Designing a nanobody against a Desulfatibacillum DUF4911 domain-containing protein

The binder covers a mostly helical surface of the Desulfatibacillum DUF4911 domain-containing protein, where aromatic and aliphatic side chains lie among polar and charged ones.

Target sequence: MECNLHKYRVDPREIHFIRFIMEACDHVAVVSTIDVKSGLISLSVPPDREEEAEEIMNSLGRSMFLDKLEDREQTP

Starting nanobody: EVQLVESGGGLVQAGGSLRLFCAASGFFSNDDLMAWLRQAPGKRREWVALITSDGRIKYADSVKDRFTISRDNAKNTVSLQMNSLKPEDTAIYFCARRQSPSLFLWGQGTQVTVSS

This is the structural model for those sequences.
Amino acid sequence: MECNLHKYRVDPREIHFIRFIMEACDHVAVVSTIDVKSGLISLSVPPDREEEAEEIMNSLGRSMFLDKLEDREQTP
Amino acid sequence: EVQLVESGGGLVQAGGSLRLFCAASGFFSNDDLMAWLRQAPGKRREWVALITSDGRIKYADSVKDRFTISRDNAKNTVSLQMNSLKPEDTAIYFCARRQSPSLFLWGQGTQVTVSS
């Protein structure tokens, strides 16, 4: 199974909300905490669920502090 | 052991209101996260509102200021007051609960239909 990683910086208090929502949406993403203090997380998303995961994060970002970090996951 | 039962759905005209209820049986924990999500036909499931046991609340932007989530810990229920309903609010509404790291619960859903 091939998954893409997407990094975000979020309010550390919101990480549990993000995990809960991803689980509730049929585990569309696996959330890993890179650094709890700074709120650095990564989402592991299957290629066919990328649009769904992005829509969820955009929706959450309207109700919490959430910043997508540009990374090189788009291309090899 | 623990069950979630949604109720309160139905058909309503645009601009109207409905109140959804989610009742949990069994034991509950002060660490629980509870949420309402919805899924319209042909669309992905989207979150609507969530509430923690200590009362922190979040709403999706599309429903903010129109919907109100509340929790009654004594009755172990969560409700969703939906005001100013729009046709795009038409969906099956699901209650979800994370009771422990390994136990995630869903209800069967309740249909809300908003006619124009």

Every structure and binding outcome here comes from computation, not experiment. Residues are numbered sequentially along each chain, without an antibody numbering scheme. Each round makes replacements in the baseline, the best design so far, and is compared with it.

1. How does P101L+F104I, in CDR3, affect the bound state? Prediction: it is stabilised. I104 keeps phenylalanine's contacts with target F20 and A24 but, in this model, leaves E23. Position 101 has no steady contact before or after, so the contacts do not explain the gain. Both replacements enter the baseline.

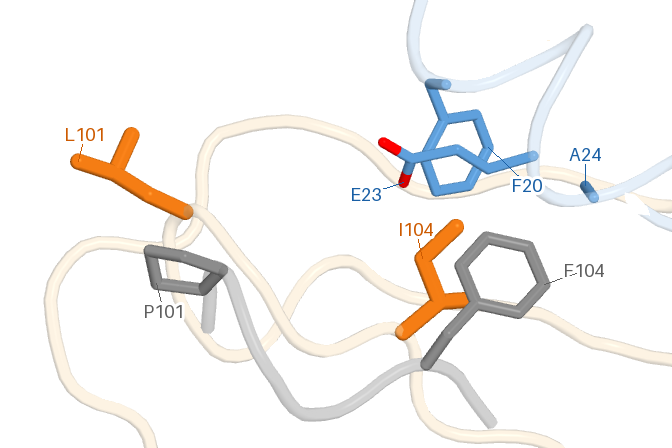
P101L+F104I near target F20, E23 and A24, with old side chains gray, new ones orange and target residues blue. In every panel, a dashed line is a polar contact in that particular model; the text counts only contacts that most of the models share.

2. How does R98Y, in CDR3, alter the interaction? Prediction: it is essentially unaltered. Tyrosine gives up the salt bridge to target E23, stays against F20 and reaches H16, while binder A96 also meets F20. New packing may offset the lost charge pair, or that pair may matter little. The baseline stands.

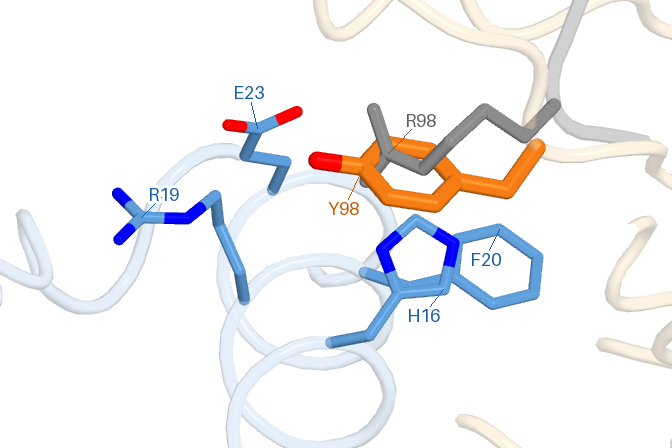
R98Y with target H16, R19, F20 and E23.

3. Will R98K+I104L let the binder engage the target more strongly? Prediction: no, about as strongly. Both CDR3 replacements are conservative: lysine preserves the salt bridge to target E23, and leucine still covers F20 and A24. Added contacts, including L104 with target E23, bring no clear benefit. Neither replacement is kept.

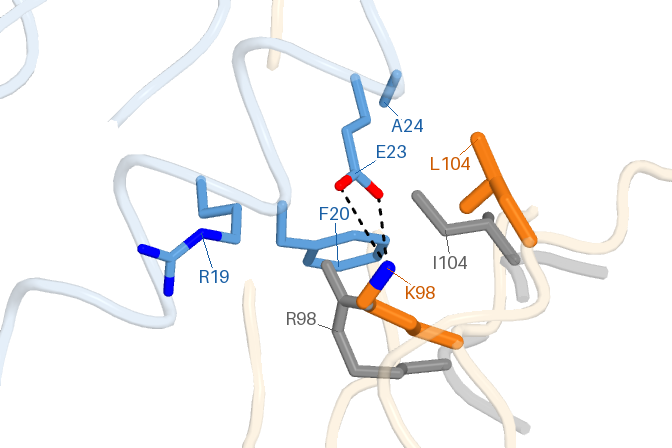
R98K+I104L beside target F20, E23 and A24.

4. True or false: T52N, in CDR2, costs the binder some binding? Prediction: false, it gains binding. Asparagine rests against target F17 as threonine does, and adds a hydrogen bond to H16. Its longer, amide-tipped side chain probably reaches a partner that threonine cannot. T52N joins the baseline.

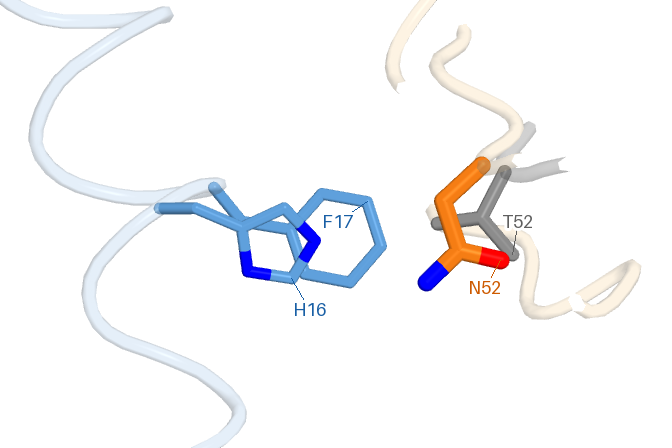
T52N with target H16 and F17.

5. In which direction, if any, does L50N+N52S move binding? Prediction: downward. In CDR2, L50 lies against target F17, F20 and I21, whereas polar asparagine retains only F17. The short S52 loses both F17 and the hydrogen bond to target H16. Either loss could be responsible, and the baseline stays.

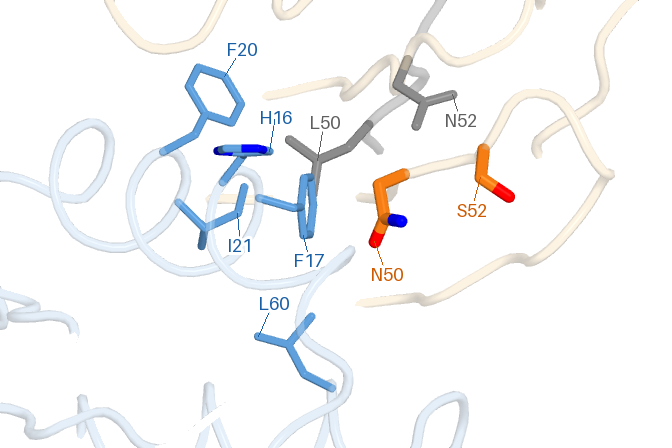
L50N+N52S facing target H16, F17, F20 and I21.

6. What does M34L+K58H+R98Q do to the bound state? Prediction: it is destabilised. In CDR2, H58 trades lysine's salt bridge with target E14 for a hydrogen bond. Q98 loses the salt bridge to target E23, and L34 in CDR1 only grazes F20. Removing both charge pairs may hurt, but the effects cannot be separated. Nothing is carried forward.

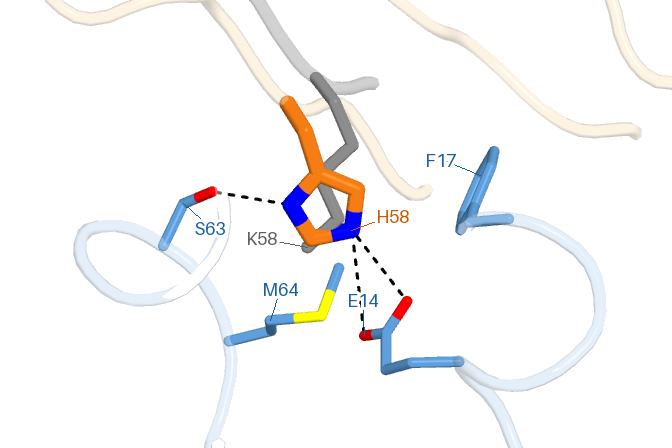
K58H among target E14, F17, S63 and M64.

7. How does L33P+N52D+R98E change the interaction? Prediction: it is diminished. P33 in CDR1 loses leucine's contact with target F17, D52 lacks the hydrogen bond to target H16, and acidic E98 cannot pair with target E23. With all three loops changed, no single cause emerges. The baseline holds.

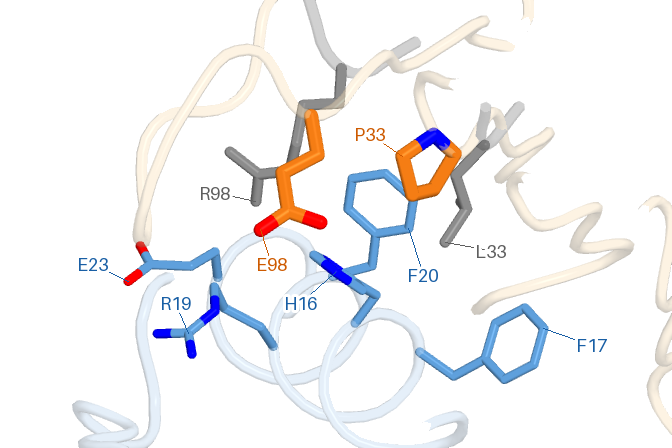
L33P+R98E near target H16, F17, F20 and E23.

8. Will D54E+K58H+L103G make the binder engage more strongly? Prediction: yes, more strongly. H58 gives up the salt bridge but hydrogen-bonds to target E14 and S63, and extends its packing from F17 and M64 to L60 and S63. Binder positions 54 and 103 make no steady contact in either form. The ring's fit may help, though K58H is not isolated and also appears in the unfavorable round 6. All three replacements enter the baseline.

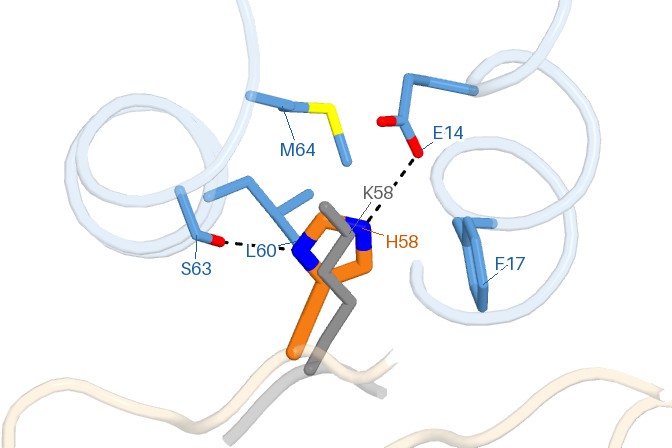
K58H with target E14, F17, L60, S63 and M64.

9. True or false: R56S, in CDR2, costs some binding? Prediction: true, binding is lost. Serine still touches target F17 but, being short and uncharged, cannot replace arginine's salt bridge to E14. This lone replacement suggests that the charge pair contributes. The baseline keeps R56.

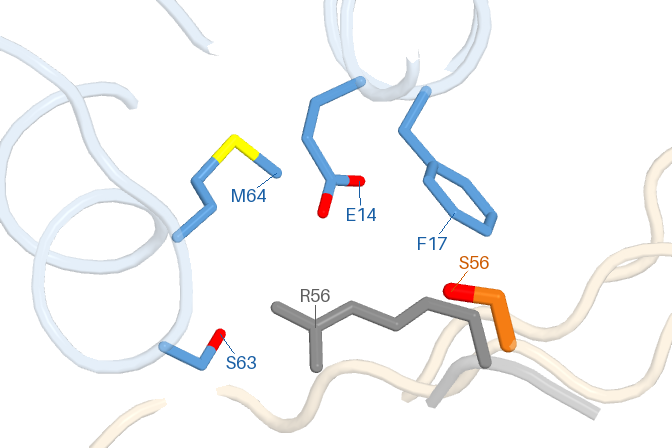
R56S beside target E14 and F17.

10. Which way, if any, does binding shift with N52S+R56F+H58M? Prediction: sharply downward. All three new side chains touch target F17, yet the salt bridge to E14 and the hydrogen bonds to H16, E14 and S63 disappear. Packing alone appears insufficient along this stretch of CDR2. The baseline is unchanged.

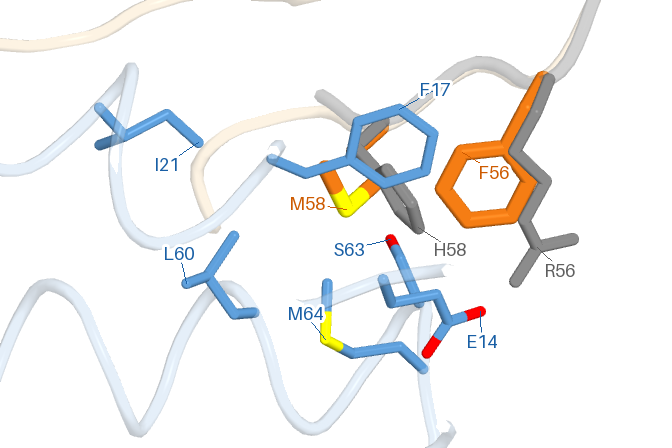
R56F+H58M near target E14, F17, L60 and S63.

11. What is the impact of N52E+R56Y+H58W on the bound state? Prediction: it is greatly destabilised. The same polar links vanish, although contact with target F17 persists and tryptophan lies against E14, S63 and M64. Larger rings apparently do not compensate. None of these replacements is kept.

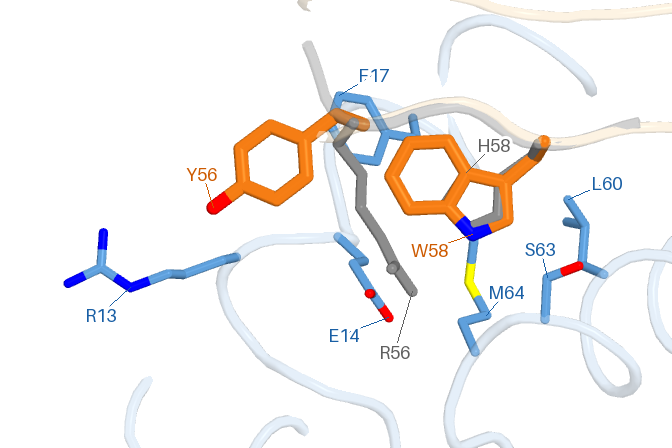
R56Y+H58W with target E14, F17, S63 and M64.

12. How does L50H+Y59F+R98S alter the interaction? Prediction: it is greatly diminished. H50 loses target F20 and I21, and binder N52 parts from target H16 and F17. S98 drops the salt bridge to target E23, while binder position 59 still only brushes target S59. A polar ring at 50 may disturb both the hydrophobic patch and its surroundings. The baseline stands.

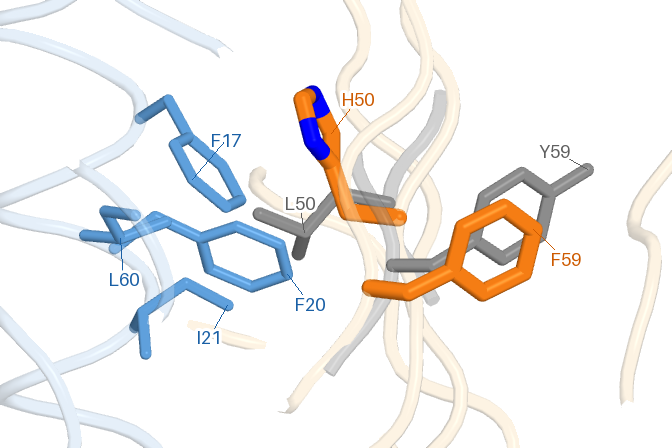
L50H+Y59F with target F17, F20, I21 and L60.

13. Will A35G+A96G, in CDR1 and CDR3, give stronger engagement? Prediction: no, weaker. G35 lacks the methyl group that meets target F20, while position 96 only skims F20 either way. Framework R45 and D61 also lose hydrogen bonds involving backbone atoms, to target A24 and S59 respectively. Lost packing or glycine's flexibility could be the cause. The baseline keeps both alanines.

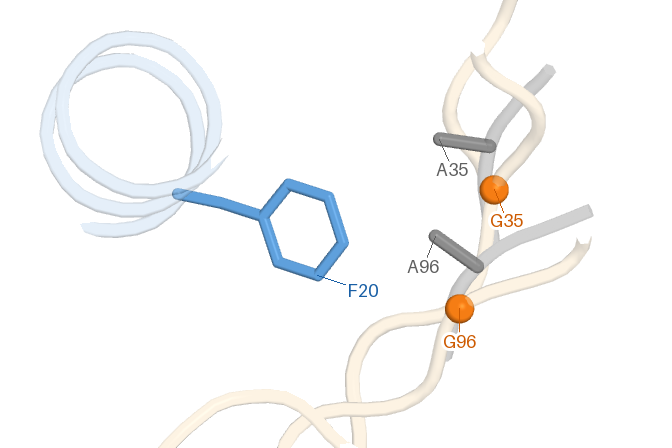
A35G+A96G beside target F20.

14. True or false: L50D+N52L+R97N costs some binding? Prediction: true, a great deal. D50 loses target F20 and I21, plausibly because a charge suits this oily patch poorly. L52 cannot hydrogen-bond to target H16 and leaves F17, and binder H58 loses its hydrogen bond to target S63. Position 97 in CDR3 stays marginal. The baseline is retained.

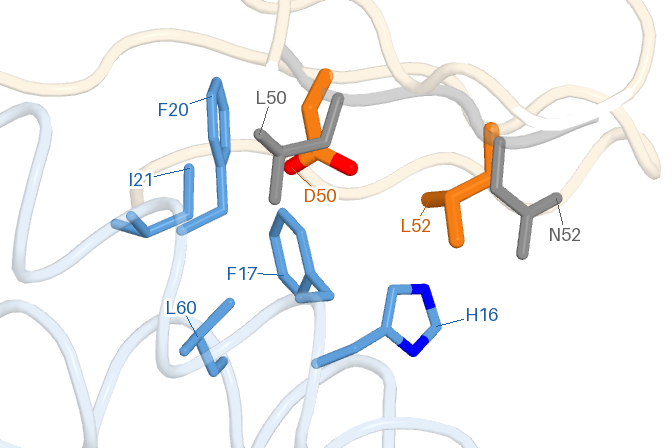
L50D+N52L facing target H16, F17, F20 and I21.

15. In which direction, if any, does R98E move binding? Prediction: no appreciable change. Glutamate stays against target F20 but loses the salt bridge to E23. Since even charge reversal is tolerated, that bridge seems dispensable, and the setback in round 7 more likely reflects L33P or N52D. The baseline keeps R98.

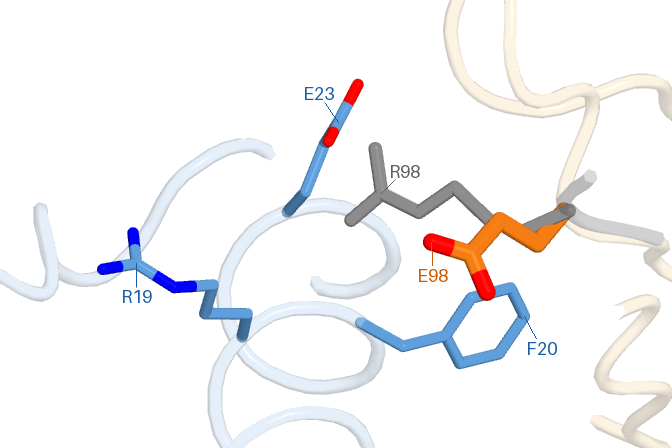
R98E with target R19, F20 and E23.

16. How does L33V+R56G affect the bound state? Prediction: it is destabilised. V33 preserves leucine's contacts with target H16, F17 and F20, whereas G56 loses the salt bridge to target E14 and scarcely reaches F17. Given round 9, the missing arginine is the likelier cause. The baseline stays.

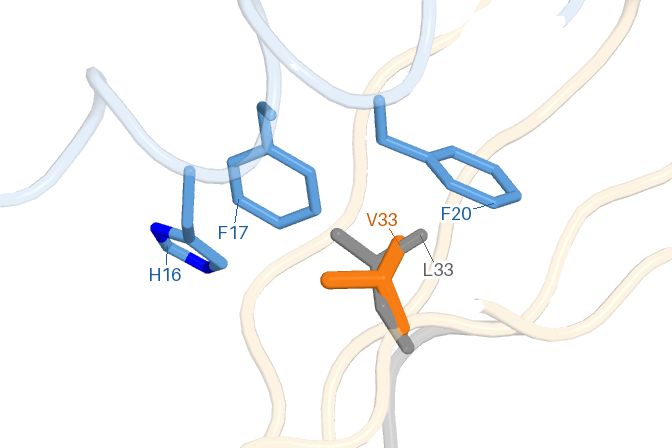
L33V against target H16, F17 and F20.

The best design is the baseline from round 8, carrying T52N+D54E+K58H+P101L+L103G+F104I. It is predicted to bind far better than the starting nanobody, and its interface is modelled with confidence.

Final sequence: EVQLVESGGGLVQAGGSLRLFCAASGFFSNDDLMAWLRQAPGKRREWVALINSEGRIHYADSVKDRFTISRDNAKNTVSLQMNSLKPEDTAIYFCARRQSLSGILWGQGTQVTVSS

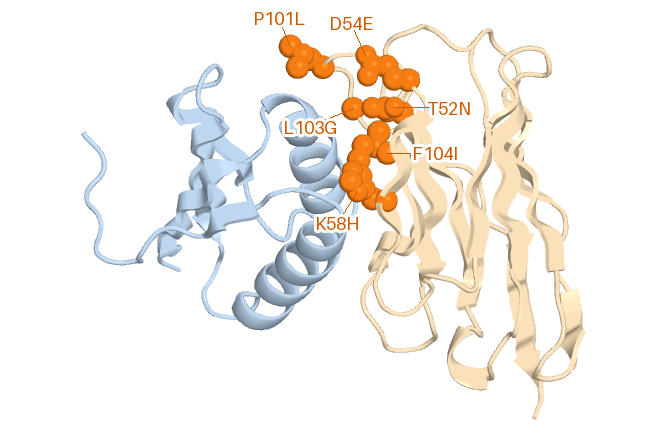
The final complex, with the target pale blue, the binder pale orange and side chains that differ from the start as orange spheres.

Against this target, the predictions favor nonpolar cover for F17, F20, I21 and A24, supplied by binder L33, A35, L50 and I104 with framework L37, W47 and W106. Leucine looks best left at 50: every polar or charged replacement there belongs to a poorer design, though none is tested alone.

The predictions also favor specific polar partners in CDR2: asparagine at 52 for target H16, arginine at 56 for target E14 and, less certainly, histidine at 58 for target E14 and S63. Binder position 98 is more forgiving, with basic, acidic and aromatic side chains all reaching target F20. The changes to avoid are making position 50 polar, cutting A35 and A96 back to glycine together, and trading CDR2's hydrogen bonds and salt bridge for packing alone.